Swapping side chains on a nanobody against a Saccharothrix helix-turn-helix protein

Our target is a helix-turn-helix domain-containing protein from Saccharothrix, possibly just one domain of it: MYHANDNRSPLWAYIEENLAELGLVPAQLADALGIHRSRFTDWKRGKSMSVETARAMAKFLGKPILDILVVSGVLTAEEANPSGTPRALYEYSDSALVFEVNRRLHARRQAGAGEPPSDGEPEVTR

Our starting nanobody, numbered straight along the chain, is: DVQLQASGGGSVQAGGSLRLSCVASQNIPDDYIMGWYRQVPGSQRERVALIWGGNTRYAGSVEGRFTISRDNAKNSIYLQMNNLKPEDSAVYYCRALYYGSYWGQGTQVTVSS

The two are predicted to dock like this:
Amino acid sequence: MYHANDNRSPLWAYIEENLAELGLVPAQLADALGIHRSRFTDWKRGKSMSVETARAMAKFLGKPILDILVVSGVLTAEEANPSGTPRALYEYSDSALVFEVNRRLHARRQAGAGEPPSDGEPEVTR
Amino acid sequence: DVQLQASGGGSVQAGGSLRLSCVASQNIPDDYIMGWYRQVPGSQRERVALIWGGNTRYAGSVEGRFTISRDNAKNSIYLQMNNLKPEDSAVYYCRALYYGSYWGQGTQVTVSS
């Protein structure tokens, strides 16, 4: 329900609000991400972004990557905030971690979401 | 987590200078934003200066008087404050944007007229 009433895509509203908090403008985000400003048109229209772009954005804005993955539609809010008390990462085996990542990617393929968009690729050609 | 320790505050007469320091508990590559904010009681924190990847950005009220700098070898940023005015009196906080947002404990700056 984050952005339903202000006519901007939820992603673009999130980006603008965080840049305003920093006193920065979108051109500085584009430079930091190494992208052309035309990607902003895609995000204003509600198109998603790649995980690599979300990581770079999280770095620049100083926000948790999971917040960006949710607002961009890569993850649901439930996926980004699982219930239960997390263990320390060293308590999980490498194979358990890889299995969980693969299970989530399979669920995305079954839902028809396909691969996340990469920077500069049109999302309409999936 | 990143721990940030700010220091260098104090009292000075208007027109004076102070230099604030902030040391991070770990290396933060210079393309991550670090900066200084300030807050007077009853007001929101105000961005004073940011530094990242060779870039700087200043609040208009301090531009030309304050200079932010970074020394990666010491995991530190600095704020050189010249020509201080009474309206610069505030608690100054350093901030790092490194896989999240981290704040140091404040250091008080008091400028008397």
């Amino acid at each position: 329900m984050y952005h339903a009433n202000d006519n901007r895509s939820p992603l673009w509203a999130y980006i603008e609000e965080n840049l305003a908090e920093l006193g920065l403008v979108p051109a500085q985000l584009a430079d930091a991400l190494g992208i052309h400003r035309s990607r902003f048109t895609d995000w204003k229209r509600g198109k998603s972004m790649s995980v690599e772009t979300a990581r770079a954005m999280a770095k620049f804005l100083g926000k948790p990557i999971l917040d960006i993955l949710v607002v961009s539609g890569v993850l649901t809010a439930e996926e980004a905030n699982p219930s239960g008390t997390p263990r320390a990462l060293y308590e999980y085996s490498d194979s358990a971690l890889v299995f969980e990542v693969n299970r989530r990617l399979h669920a995305r393929r079954q839902a028809g979401a396909g691969e996340p968009p990469s920077d500069g690729e049109p999302e309409v050609t999936r | 987590d990143v721990q940030l320790q700010a220091s260098g505050g104090g009292s000075v007469q208007a027109g004076g200078s102070l230099r604030l320091s902030c040391v991070a508990s770990q290396n933060i590559p210079d393309d991550y934003i670090m900066g200084w904010y300030r807050q007077v009681p009853g007001s929101q924190r105000e961005r004073v200066a940011l530094i990242w990847g060779g870039n700087t950005r200043y609040a208009g009220s301090v531009e030309g008087r304050f200079t932010i700098s970074r020394d990666n070898a010491k995991n530190s940023i600095y704020l050189q404050m010249n020509n201080l005015k009474p309206e610069d009196s505030a608690v100054y906080y350093c901030r790092a944007l490194y896989y999240g947002s981290y704040w140091g404990q404040g250091t008080q700056v008091t400028v008397s007229s």

Every structure and every effect on binding here is a computational prediction, not a measurement.

We begin with Y32L, in the nanobody's CDR1, where Tyr32 rests against Lys59 on a target helix. This mutant is predicted to bind more tightly. Leu32 keeps that contact, but the pose shifts. The nanobody's framework Arg47 now hydrogen-bonds to the backbone of target Glu21 and touches Leu22, and its Tyr99 reaches Lys59. In exchange, its Asp31 loses a salt bridge to Lys59, and its Leu50 and Arg57 leave target Leu24. The smaller side chain may let the whole nanobody settle more favorably. Y32L becomes the parent sequence, our basis for comparison.

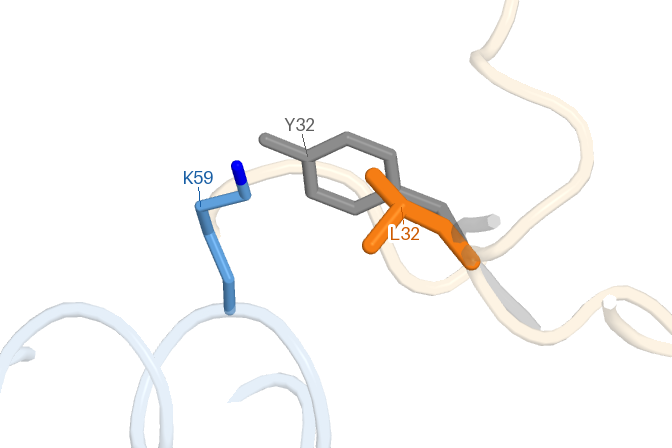
Y32L beside target Lys59, with the old side chain gray, the new one orange and target residues blue. These views use one predicted model apiece and draw its polar contacts as dashes; a bond that most other predictions lack is treated as absent in the text.

Next comes I33L/S101F. Ile33 in CDR1 lies against target Phe60, while Ser101 in CDR3 grazes Gly62 in a target loop. Predicted binding is much weaker, and no reliable pose emerges. Either swap could be responsible.

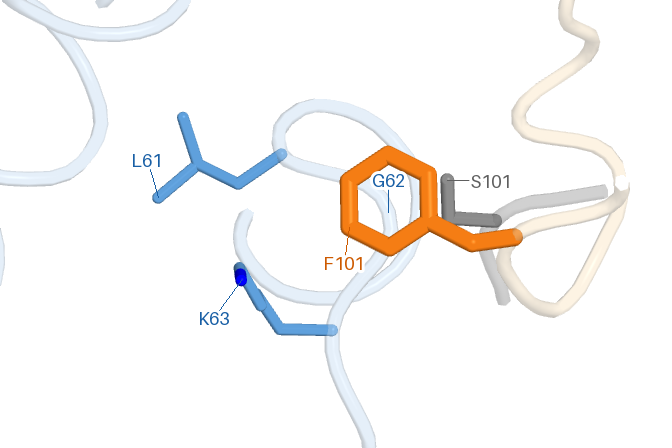
S101F laid onto the parent's pose, near target Leu61, Gly62 and Lys63.

With N55H we move to CDR2, where Asn55 has no lasting contact with the target. Predicted binding is about the same. His55 finds no steady partner either, though the nanobody's Trp52 picks up target Gln28. This position seems to contribute little, and we keep Asn55.

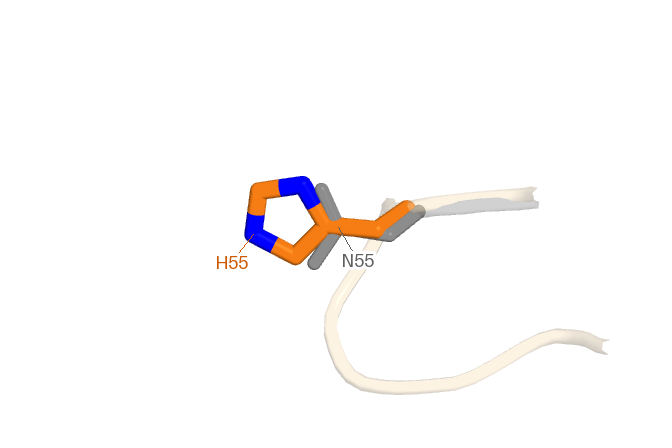
N55H, with no target residue close enough to be drawn.

Now take I33L alone, changing the side chain that meets target Phe60. The mutant is predicted to bind far more weakly and has no dependable pose. Leucine is as large and as hydrophobic as isoleucine but branches farther from the backbone, so shape seems to matter in this parent sequence.

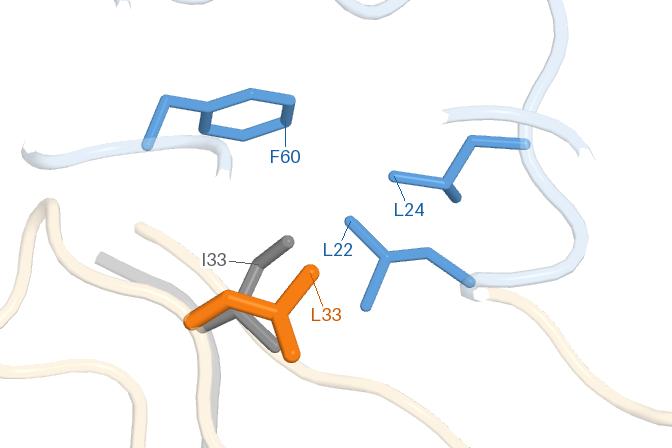
I33L near target Leu22, Leu24 and Phe60.

S101I replaces the serine that brushes target Gly62. Here we get much weaker predicted binding, with no convincing placement on the target. A branched side chain may be hard to accommodate so near the target's backbone, or it may alter the shape of CDR3.

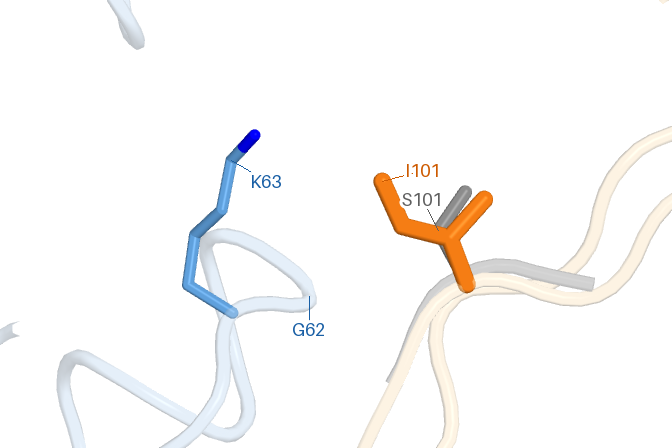
S101I laid onto the parent's pose, near target Gly62 and Lys63.

In CDR3, Arg95 forms a salt bridge with Glu21 on a target helix, and R95T puts threonine in its place. The result is predicted to bind far more weakly, without a trustworthy pose. Threonine is short and neutral, so the likely cost is the loss of that charge pair.

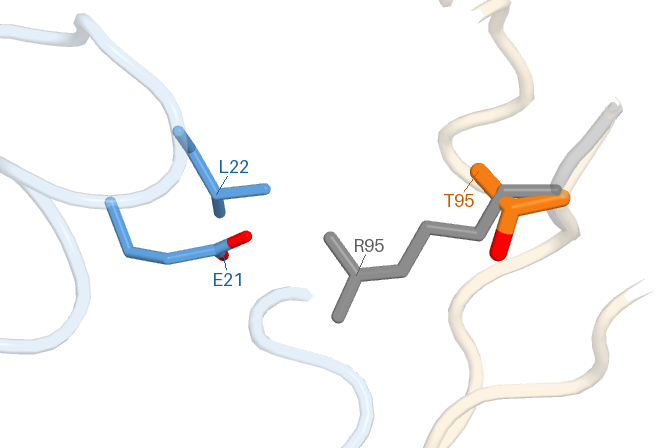
R95T laid onto the parent's pose, near target Glu21 and Leu22.

W52Q/R57L changes two CDR2 residues. Trp52 lies against target Leu24 and Phe60, and Arg57 touches target Gly23 and hydrogen-bonds to its backbone. Binding is expected to be much weaker, and the pose becomes uncertain. The mutant gives up both a broad aromatic surface and a hydrogen-bond donor, and we cannot separate their effects.

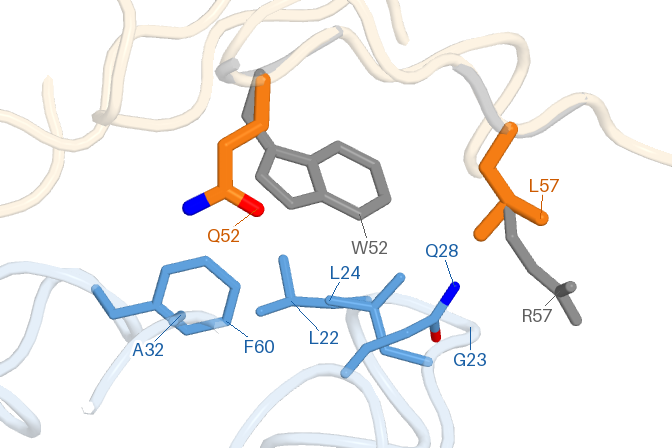
W52Q/R57L laid onto the parent's pose, with target residues including Gly23, Leu24, Gln28 and Phe60.

What about R95K, at the salt bridge to target Glu21? It is predicted to bind more weakly, though the drop is smaller than with threonine. Lys95 holds no steady contact, while the nanobody's Arg57 regains target Leu24. Positive charge alone is apparently not enough: arginine's longer reach and its several hydrogen-bond donors probably secure the bridge.

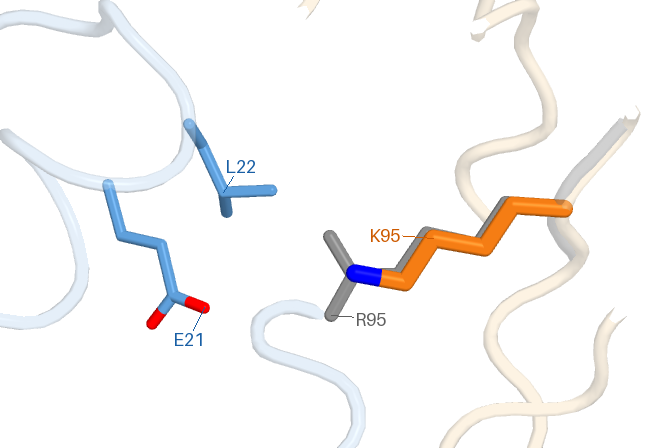
R95K near target Glu21 and Leu22.

In I33G/L97F, we swap Ile33, which meets target Phe60, and CDR3's Leu97, which sits against target Leu22, Leu61 and Gly62. The prediction is for far weaker binding, with no reliable pose. Glycine could leave a gap and phenylalanine could crowd its neighbors, but this pair cannot tell us which matters.

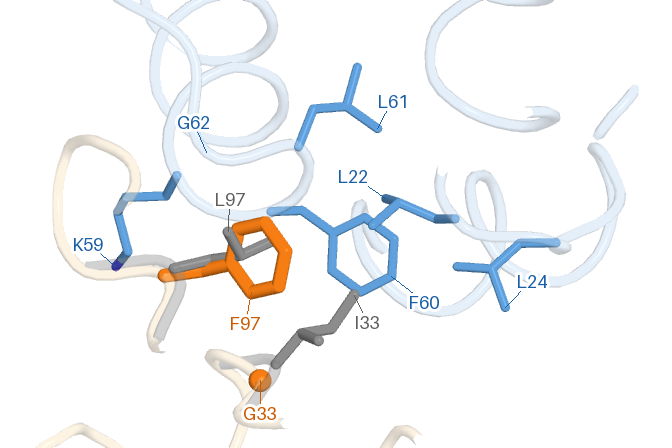
I33G/L97F laid onto the parent's pose, with target residues including Leu22, Phe60, Leu61 and Gly62.

We turn to Tyr99 in CDR3, which leans on target Lys59, and try Y99I. This mutant is predicted to bind much more weakly and finds no clear pose. A flat ring can lie along the hydrocarbon part of a lysine, and branched isoleucine may fit that spot poorly.

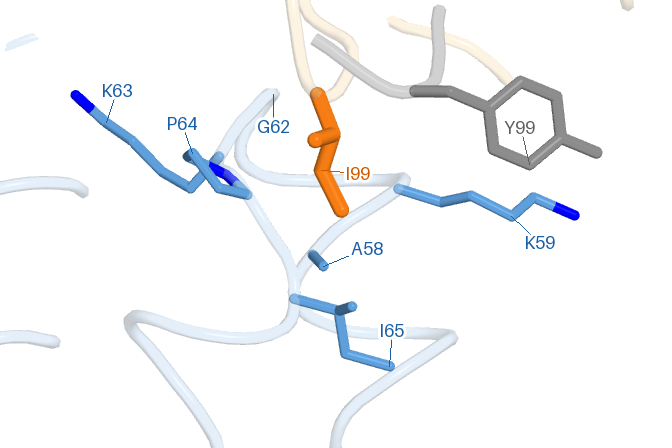
Y99I laid onto the parent's pose, with target residues including Ala58, Lys59 and Lys63.

Y99G removes that same side chain from target Lys59 altogether. Predicted binding is weaker, but less severely so than with isoleucine. Gly99 only skims target Lys59 and Lys63, and the nanobody's Trp52 gains Gln28. Lost packing is the likely cost, and an empty space may be easier to tolerate than an ill-fitting side chain.

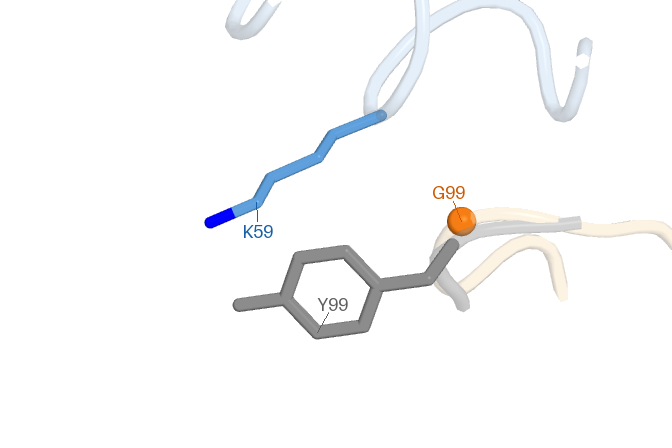
Y99G beside target Lys59.

Y99F takes just the hydroxyl off the ring that meets target Lys59. The mutant is predicted to bind far more weakly, with no dependable pose. So a ring is not sufficient. The hydroxyl may matter, yet we see no hydrogen bond from it to the target, and glycine lacks it too and fares better. The contacts do not explain this ordering.

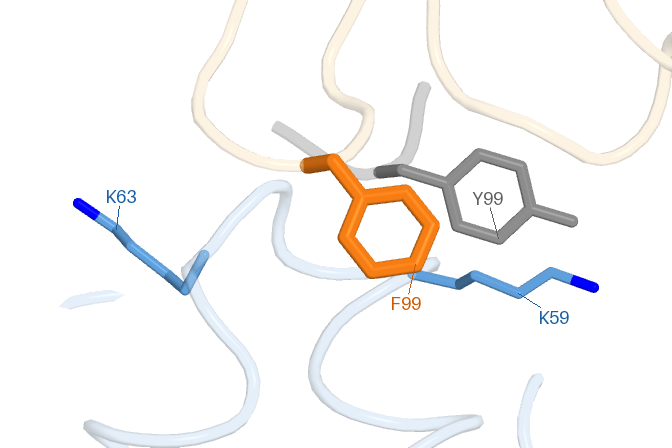
Y99F laid onto the parent's pose, near target Lys59 and Lys63.

Back at Ser101, on the edge of target Gly62, we try S101W. Much weaker binding is predicted, and the nanobody cannot be placed with confidence. Together with isoleucine, tryptophan suggests that there is little room here for a large hydrophobic group.

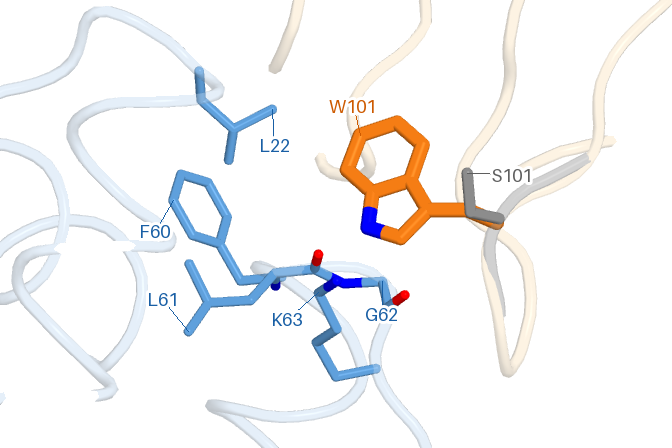
S101W laid onto the parent's pose, with target residues including Leu61, Gly62 and Lys63.

I33T/S101N puts threonine where Ile33 meets target Phe60 and asparagine where Ser101 grazes Gly62. This pair is predicted to bind far more weakly, again without a reliable pose. Threonine offers less hydrophobic surface and asparagine is larger than serine. Both positions have been sensitive to single swaps, so either could account for it.

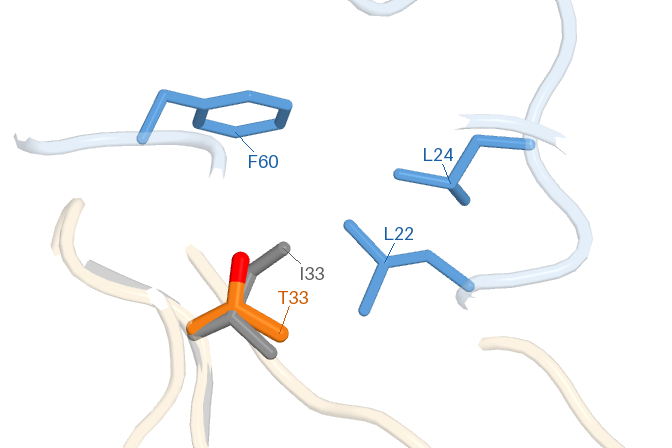
I33T laid onto the parent's pose, near target Leu22, Leu24 and Phe60.

Now consider I33L/G100N, which changes Ile33 at target Phe60 along with Gly100, a CDR3 residue in slight contact with target Gly62. This mutant is predicted to bind more tightly. Leu33 only brushes target Leu24, and Asn100 lightly touches Gly62 and Lys63. The nanobody's Trp52 gains target Gln28, while its Arg47 gains Gly23 and loses a hydrogen bond to the Leu22 backbone.

Remember that I33L alone does badly in this same parent sequence, so adding G100N reverses its effect. Replacing a flexible glycine might steady CDR3, but these light contacts do not explain the reversal, and we have no mutant with G100N alone. Both swaps join the parent sequence.

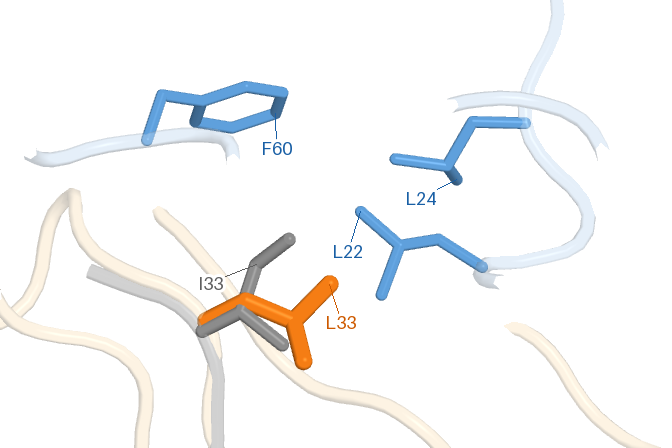
I33L near target Leu22, Leu24 and Phe60.

In this parent sequence, Leu97 contacts target Leu22, Leu61 and Gly62, and Tyr99 lies along target Arg55, Ala58 and Lys59. We change both with L97D/Y99R. Predicted binding is far weaker, and no convincing pose remains. Aspartate would put a charge among leucines, and arginine would face positively charged residues. Either could be costly.

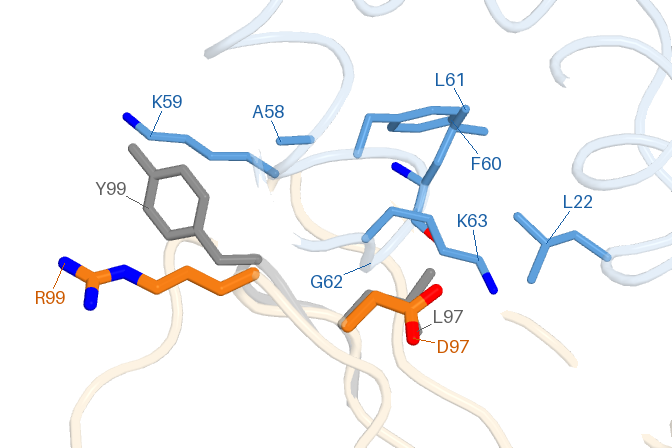
L97D/Y99R laid onto the parent's pose, with target residues including Leu22, Ala58, Lys59 and Leu61.

R57K takes us to CDR2, where Arg57 now hydrogen-bonds to both the backbone of target Gly23 and to Gln28. The mutant is predicted to bind more tightly. Lys57 keeps the Gly23 bond and drops the one to Gln28. Its smaller tip may suit this target loop, although the contacts alone do not account for the gain. We carry R57K forward.

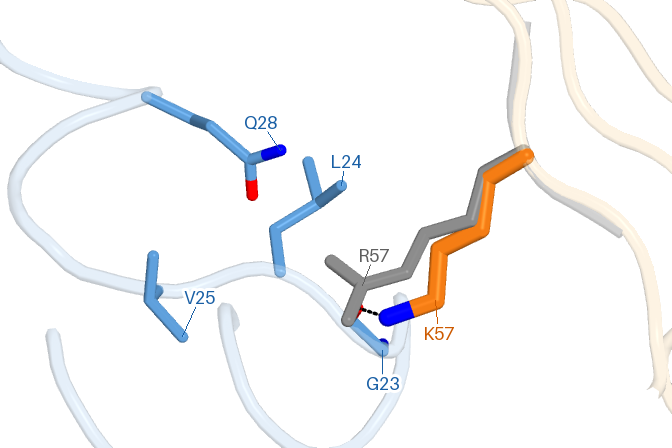
R57K near target Gly23, Leu24, Val25 and Gln28.

That makes Y32L/I33L/R57K/G100N our best design. It has a confidently modelled interface and is predicted to bind far more tightly than the starting nanobody.

Its sequence is: DVQLQASGGGSVQAGGSLRLSCVASQNIPDDLLMGWYRQVPGSQRERVALIWGGNTKYAGSVEGRFTISRDNAKNSIYLQMNNLKPEDSAVYYCRALYYNSYWGQGTQVTVSS

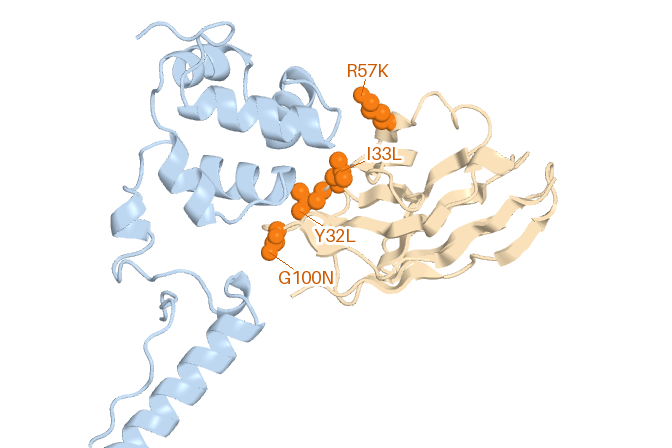
The final complex, with the target pale blue, the nanobody pale orange and the side chains that differ from the start as orange spheres.

So what does this target want? The predictions favor hydrophobic side chains over its Leu22, Leu24, Phe60 and Leu61, with polar contacts alongside. The nanobody's Leu32 covers target Lys59 and Phe60, its Trp52 spans Leu24, Gln28 and Phe60, and its Leu97 meets Leu22, Leu61 and Gly62. The case for those last two rests on their contacts and on double mutants. Position 99 favors tyrosine, lying along target Arg55, Ala58 and Lys59.

For the polar contacts, the predictions favor arginine at 95 to pair with target Glu21, and lysine at 57 to bond to the Gly23 backbone. The nanobody's Arg47 bonds to the backbone of Glu21, and its small Ser101 makes a backbone-to-backbone hydrogen bond with Gly62. They argue against shortening Arg95, replacing Tyr99 even with phenylalanine, putting a bulky group at 101, or bringing in Leu33 without Asn100.